Q: The target is a bacterial DUF3791 domain-containing protein.

Target sequence: MSNDNIIKDIILWQRIGCIAVRLSERLNVSPEEAFDIFYESDTCQRFHNPDTGLYLYGDLYIVDEVIRELQDKQG

Starting nanobody, numbered sequentially along the chain: QLQLVESGGGLVQAGGSLRLSCTASGSAPLMGWFRQGPGKEREFVASISSGGGITYYVDSVKGRFTISRDNAKNTLYLQMNSLKSEDTAVYYCAAFTLVGGEPYSHWGKGTRVTVSS

Backbone model:
Amino acid sequence: MSNDNIIKDIILWQRIGCIAVRLSERLNVSPEEAFDIFYESDTCQRFHNPDTGLYLYGDLYIVDEVIRELQDKQG
Amino acid sequence: QLQLVESGGGLVQAGGSLRLSCTASGSAPLMGWFRQGPGKEREFVASISSGGGITYYVDSVKGRFTISRDNAKNTLYLQMNSLKSEDTAVYYCAAFTLVGGEPYSHWGKGTRVTVSS
């Protein structure tokens, strides 16, 4: 049994926090609001789905994906 | 410092049900459950957003486990149905808070679930 699974799950959990903070800075909203925005996004679903490989990309890439998603949904 | 206290663990027969609780000393925007089975690494089980509307589950528990929260009581729940021996683990409550703009993880001491065949 390797430490990779512990580190991966804990790291991904911590990444959600970091992504939300960066997203809050980009959107000029509270970090709590940014948590909700991220968690409700299709990007977050793809981040949690190992088949997409999105979790392998860096936090700022994920933030950019959320912002692009929001822009696509706005008129 | 956010404190998390789990309860509800115990010995249960396969196919049975158990409900875990986690009482938090304050609110958190994201809460969830992890577990660590005998000889295994700690793994993600489920998470829930602050409003309770968005949940995620590891594939092995989908359809059997339900995460929920009662924000008035600062309490997180995990309803575990159709339990299997593979679910035997110490279950840990987890949460995030923000301190000075930094995300901060909090963990409980864990509650033991043993599923006998």

A: The structures and binding effects described here, however plausible, are computed rather than measured.

Q: What does Tyr56→Met/Leu98→Asn do in the binder?

A: It is predicted to destabilize the complex severely. In the starting design, Tyr56 lies against target Tyr39, Cys44, Gln45 and His48 and hydrogen-bonds to the Gln45 backbone, while Leu98 covers target Pro31 and Glu32. The variant has no reliable pose, so blaming the lost ring or the lost nonpolar cover is only an inference. The start remains the incumbent, the design to beat.

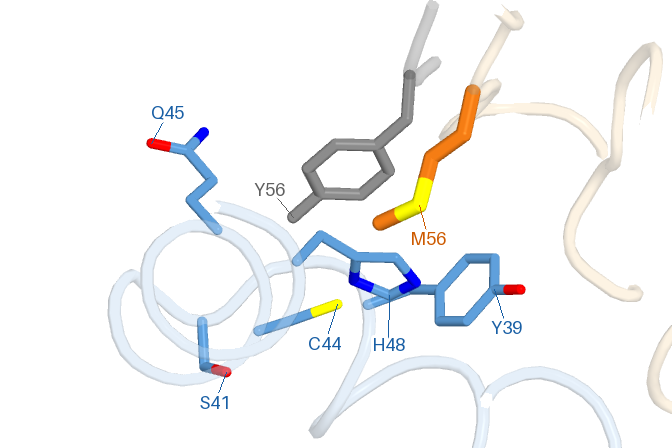
Binder Tyr56→Met near target Tyr39, Gln45 and His48, with the old side chain gray, the new one orange and target residues blue. Dashes in these pictures mark polar contacts in a single prediction; some don't hold up in repeat predictions, and the text doesn't count them.

Q: How about Tyr56→Thr/Ala94→Leu?

A: This pair is predicted to destabilize the complex too. Threonine has much less reach than tyrosine, and leucine adds bulk where Ala94 already meets target Trp13. Crowding is plausible, but the new contacts cannot be modelled with confidence.

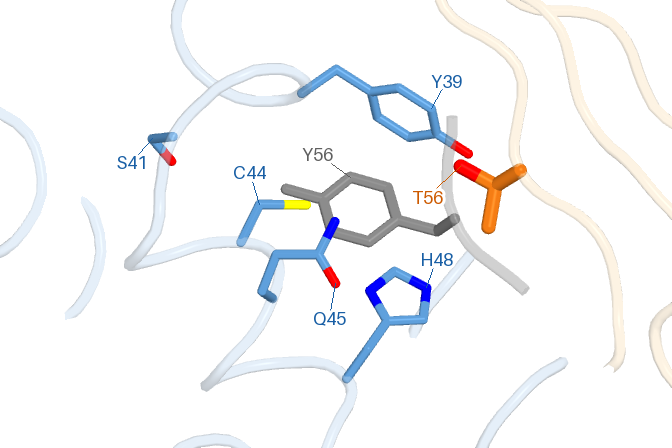
Binder Tyr56→Thr beside target Tyr39, Cys44, Gln45 and His48.

Q: And Gly101→Glu/Ser105→Arg?

A: Strong destabilization is predicted. Gly101 only grazes target Val21, and Ser105 brushes target Trp13 and Gln14. Long, charged side chains may fit poorly at one or both spots, though without a dependable pose the cause stays open.

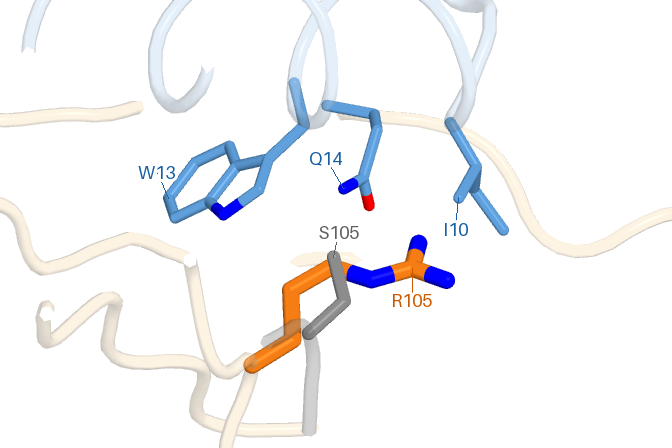
Binder Ser105→Arg near target Ile10, Trp13 and Gln14.

Q: What happens with Tyr56→Thr/Ala94→Ile?

A: Relative to the incumbent, it is predicted to destabilize the complex greatly. Its placement is uncertain, but it differs from the earlier threonine variant only at position 94. Isoleucine branches closer to the backbone than leucine and may be harder still to fit beside target Trp13.

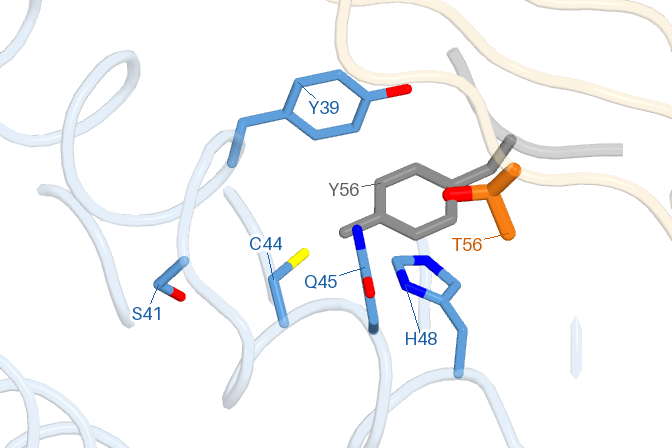
Binder Tyr56→Thr among target Tyr39, Ser41, Gln45 and His48.

Q: How does Ser47→Gly/Phe96→Trp fare?

A: The complex is predicted to be destabilized. Ser47 touches target Trp13 and hydrogen-bonds to target Tyr39, while Phe96 rests on target Trp13, Gln14 and Gly17. Glycine gives up the hydroxyl, and tryptophan may be too large for that stretch of helix. No trustworthy pose emerges to separate these possibilities.

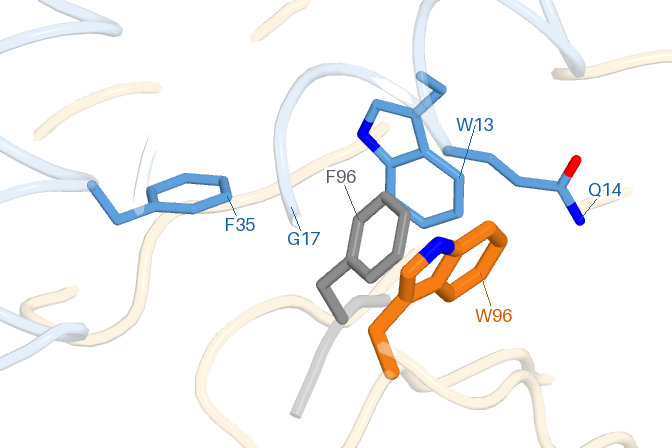
Binder Phe96→Trp near target Trp13, Gln14, Gly17 and Phe35.

Q: What about Leu98→Thr/Ser105→Phe?

A: Predicted stability is essentially unchanged, so the incumbent stays. Thr98 keeps target Pro31 but lets go of Glu32, while Phe105 settles against target Trp13. Elsewhere, binder Trp107 gains target Ile10 and binder Phe34 loses target Asp9, among other shifts. The gains and losses may simply cancel.

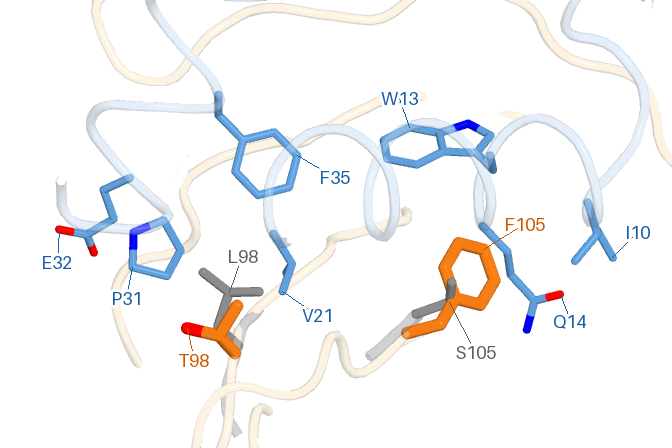
Binder Leu98→Thr/Ser105→Phe with target Trp13, Gln14, Pro31 and Glu32.

Q: What comes of Gly52→Arg/Pro103→Val?

A: It is predicted to stabilize the complex greatly and becomes the incumbent. Gly52 has no lasting contact, whereas Arg52 forms salt bridges with target Glu33, Asp36 and Glu40, plus a backbone hydrogen bond to Asp36. Those acids lie on successive helical turns, a natural match for a long, positively charged side chain. Val103 keeps proline's contact with target Gly17 and trades Cys18 for Val21. The charge pairing looks like the main gain, but the edits arrive together.

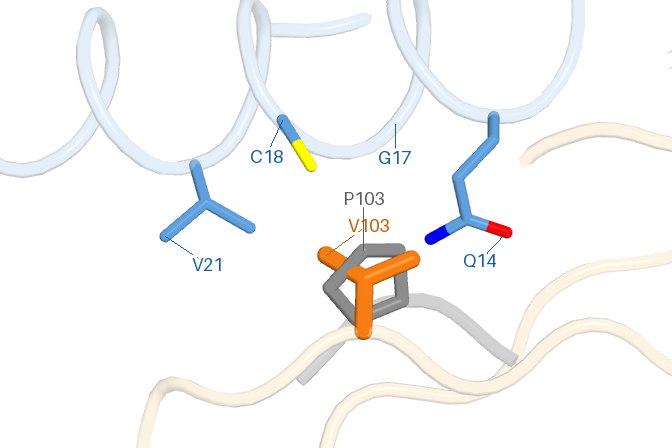
Binder Pro103→Val beside target Gly17, Cys18 and Val21.

Q: On that background, what does Pro29→Phe/Leu30→Tyr do?

A: A large destabilization is predicted. Phe29 meets target Pro31 and Glu32, giving up proline's contact with Phe35. Tyr30 keeps leucine's target partners, Trp13, Phe35 and Tyr39, and adds a hydrogen bond to Tyr39. Yet binder Ser47, Arg52 and Tyr56 each lose some packing, which suggests that the larger rings disturb the surrounding fit.

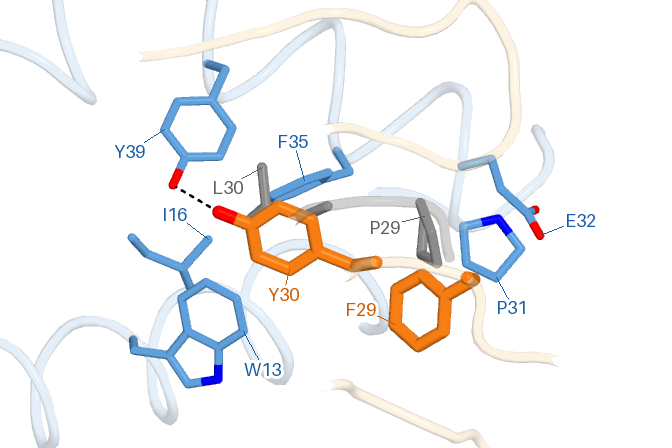
Binder Pro29→Phe/Leu30→Tyr with target Trp13, Pro31, Phe35 and Tyr39.

Q: And Arg52→Gly/Phe96→Lys?

A: These edits are predicted to destabilize the complex sharply. Glycine cannot make arginine's salt bridges, and lysine puts a charge where Phe96 nestles among target Trp13, Gln14, Gly17 and Phe35. Either could be costly, although the variant's geometry is unresolved.

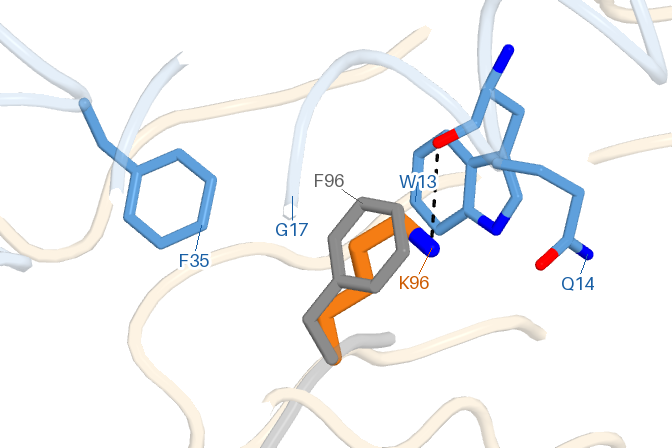
Binder Phe96→Lys near target Trp13, Gln14, Gly17 and Phe35.

Q: What is the effect of Tyr56→Phe/Gly101→Asp?

A: The variant is predicted to destabilize the complex. Phe56 still leans on target Tyr39 and Gln45, but lacks the incumbent's hydrogen bonds to their backbones and its contact with target Cys44. Where Gly101 skims target Val21, Asp101 brings a negative charge close to target Glu25. Lost bonding and repulsion may both contribute.

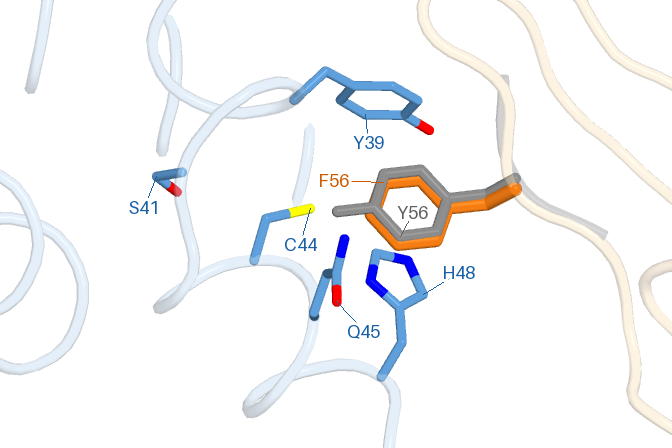
Binder Tyr56→Phe beside target Tyr39, Cys44 and Gln45.

Q: How does Arg52→His/Ala94→Trp compare?

A: It is predicted to be heavily destabilizing. His52, shorter and mostly uncharged, touches and hydrogen-bonds to target Glu40 but makes none of arginine's salt bridges. Trp94 contacts target Trp13 as alanine does, while binder Phe34 loses target Ile10. The likely reading is lost charge pairing, perhaps compounded by crowding.

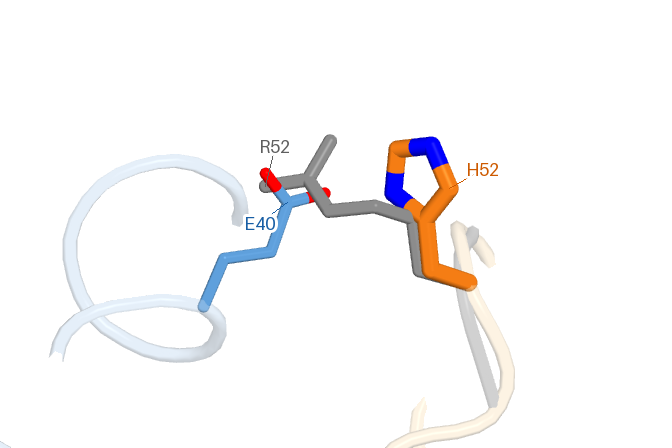
Binder Arg52→His near target Glu40, with the old binder laid onto the new pose.

Q: What about Val103→Pro/Ser105→Leu?

A: Destabilization is the prediction. Pro103 keeps target Gly17 and Val21 and adds Cys18, while Leu105 replaces serine's hydrogen bond to target Gln14 with packing against Trp13 and Gln14. Binder Glu102 even gains a salt bridge to target Arg22. The contacts do not readily explain this result.

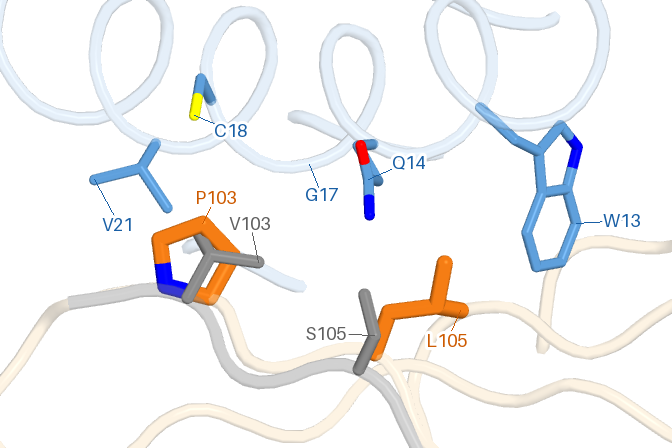
Binder Val103→Pro/Ser105→Leu along target Trp13, Gln14, Gly17, Cys18 and Val21.

Q: Where does Tyr56→Gly/Ser105→His land?

A: It is predicted to leave the complex about as stable as before, and the incumbent stands. Gly56 retains none of tyrosine's steady contacts, and His105 rests against target Gln14 instead of hydrogen-bonding to it. The binder shifts, bringing its Phe44, Ser49 and Phe96 against target Trp13, Phe35 and Ile16, respectively. That may compensate, so Tyr56 appears dispensable in at least this setting.

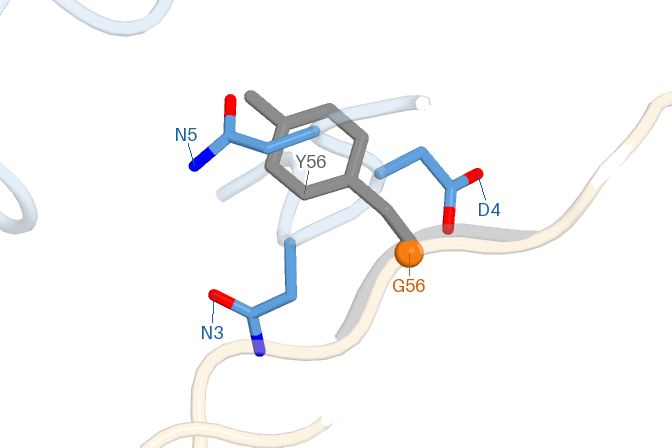
Binder Tyr56→Gly with target Asn3, Asp4 and Asn5, the old binder overlaid on the new pose.

Q: And Pro29→Leu/Gly53→Gln?

A: This pair is predicted to stabilize the complex, and both edits carry forward. Leu29 meets the same target residues as proline, Glu32 and Phe35, and Gln53, like glycine, only brushes target Asp36. Binder Tyr56 actually loses its hydrogen bond to target Gln45. Leucine may fit the Phe35 ring more snugly, but the contacts alone do not account for the gain.

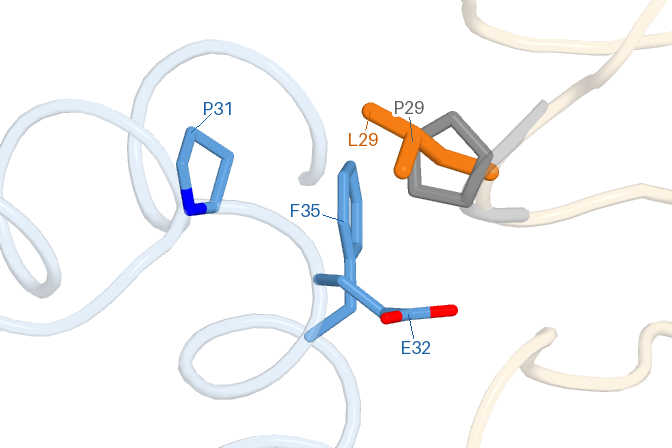
Binder Pro29→Leu beside target Pro31, Glu32 and Phe35.

Q: What does Gln53→Asn/Ala94→Trp do to this incumbent?

A: It is predicted to destabilize the complex substantially. Asn53 loses the faint touch on target Asp36. Trp94 still meets target Trp13, but binder Arg42 comes off target Ile10, and binder Phe44 loses its backbone hydrogen bond to target Asp9. Bulk at position 94 may push this helix away, consistent with every enlargement there, though none is tested alone.

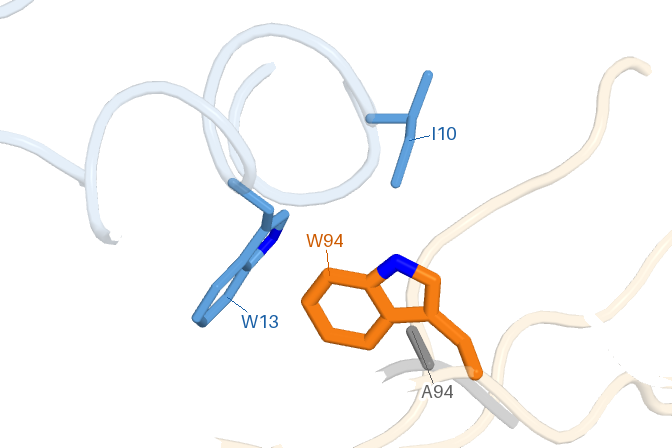
Binder Ala94→Trp near target Ile10 and Trp13.

Q: How about Leu29→Pro/Tyr104→Ser?

A: The predicted result is a strongly destabilized complex. Pro29 keeps target Phe35 but not Glu32. Binder Arg52 also loses its salt bridge to target Asp36, and binder Trp107 leaves target Trp13. Neither residue at position 104 steadily touches the target, so any role for the tyrosine is probably indirect, perhaps in supporting its loop.

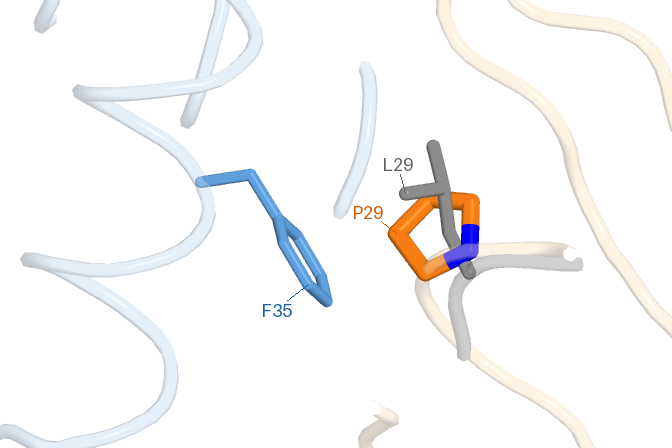
Binder Leu29→Pro near target Phe35, with the old binder superimposed on the new pose.

Q: What follows from Ser47→Leu/Arg52→Asn?

A: Together they are predicted to destabilize the complex severely. Leu47 still touches target Trp13 and Tyr39 but cannot make serine's hydrogen bond to Tyr39. Asn52 preserves the packing and backbone hydrogen bond with target Asp36, but the salt bridges disappear. Contact alone seems a poor substitute for these polar pairings.

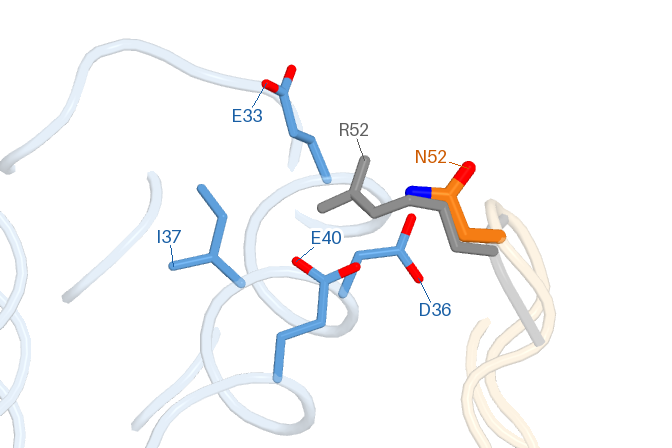
Binder Arg52→Asn with target Glu33, Asp36 and Glu40.

Q: And Met31→Leu/Gly51→Asn?

A: A large destabilization is predicted here as well. Position 31 only skims target Trp13 either way, and position 51 goes from grazing target Glu32 and Asp36 to grazing just Asp36. However, binder Phe44 and Ser49 lose their hydrogen bonds to target Asp9 and Asp36, respectively. The edits may act indirectly, by altering the binder's internal packing or loop shape.

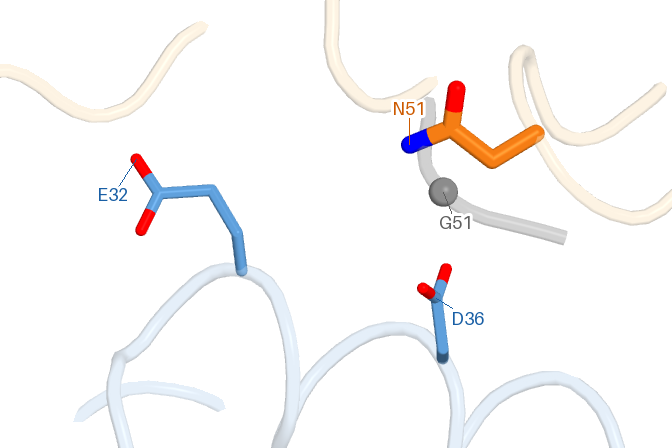
Binder Gly51→Asn near target Glu32 and Asp36.

Q: What happens with Ser49→Thr/Gly101→Ser?

A: The variant is predicted to stabilize the complex and takes over as the incumbent. Thr49 retains serine's hydrogen bond to target Asp36 and adds packing against Phe35, Asp36 and Tyr39. Ser101 lightly touches target Val21, where glycine has no steady contact in the previous incumbent. Threonine's extra methyl group plausibly fills a small gap, though its contribution is not isolated.

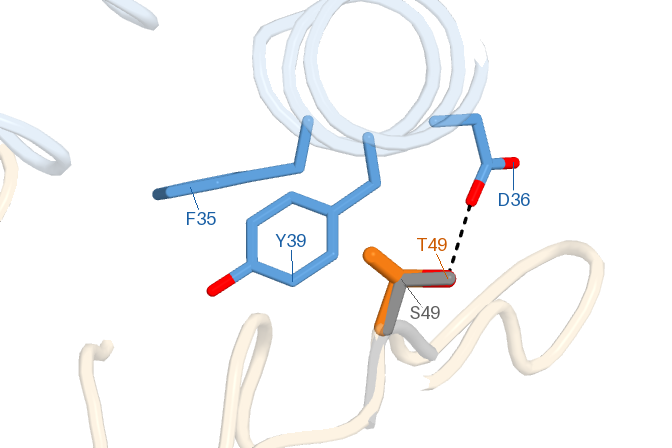
Binder Ser49→Thr beside target Phe35, Asp36 and Tyr39.

Q: Which design is best overall?

A: The one carrying Pro29→Leu/Ser49→Thr/Gly52→Arg/Gly53→Gln/Gly101→Ser/Pro103→Val. It is predicted to form a far more stable complex than the start, with a confidently modelled interface.

Final sequence: QLQLVESGGGLVQAGGSLRLSCTASGSALLMGWFRQGPGKEREFVASITSGRQITYYVDSVKGRFTISRDNAKNTLYLQMNSLKSEDTAVYYCAAFTLVGSEVYSHWGKGTRVTVSS

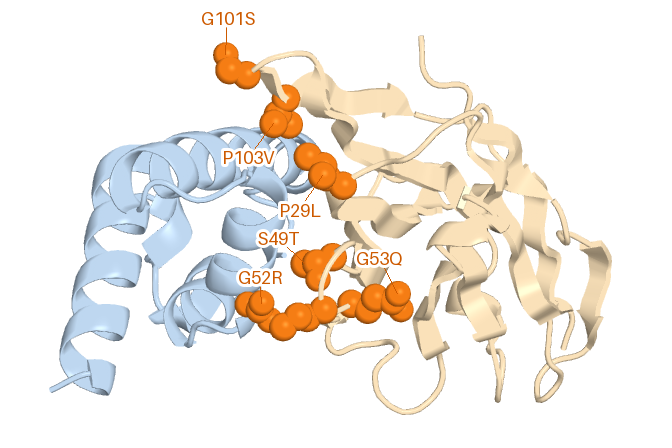
The whole final complex, with the target pale blue, the binder pale orange and side chains that differ from the start as orange spheres.

Q: What does this target want from a binder?

A: The predictions favor a long, positive side chain at binder position 52, where arginine spans target Glu33, Asp36 and Glu40. Around target Trp13, Phe35 and Tyr39, they favor closely fitted nonpolar groups: binder Leu29, Leu30, Phe34, Phe96 and a small Ala94. Compact hydroxyl side chains complete that patch, with binder Ser47 bonding to target Tyr39 and binder Thr49 to target Asp36. Toward the edges, the best design has Val103 against target Val21, a backbone hydrogen bond from Phe44 to target Asp9, and Tyr56 on target Tyr39, Gln45 and His48, although one shifted pose manages without that ring.

The predictions disfavor variants that replace binder Arg52, enlarge Ala94, put aromatic rings at both 29 and 30, swap out Ser47 or Phe96, or place an acid at 101 near target Glu25. Binder residues with little direct contact, such as Met31, Gly51 and Tyr104, also deserve caution. Because the edits all come in pairs, each single-position preference remains an inference.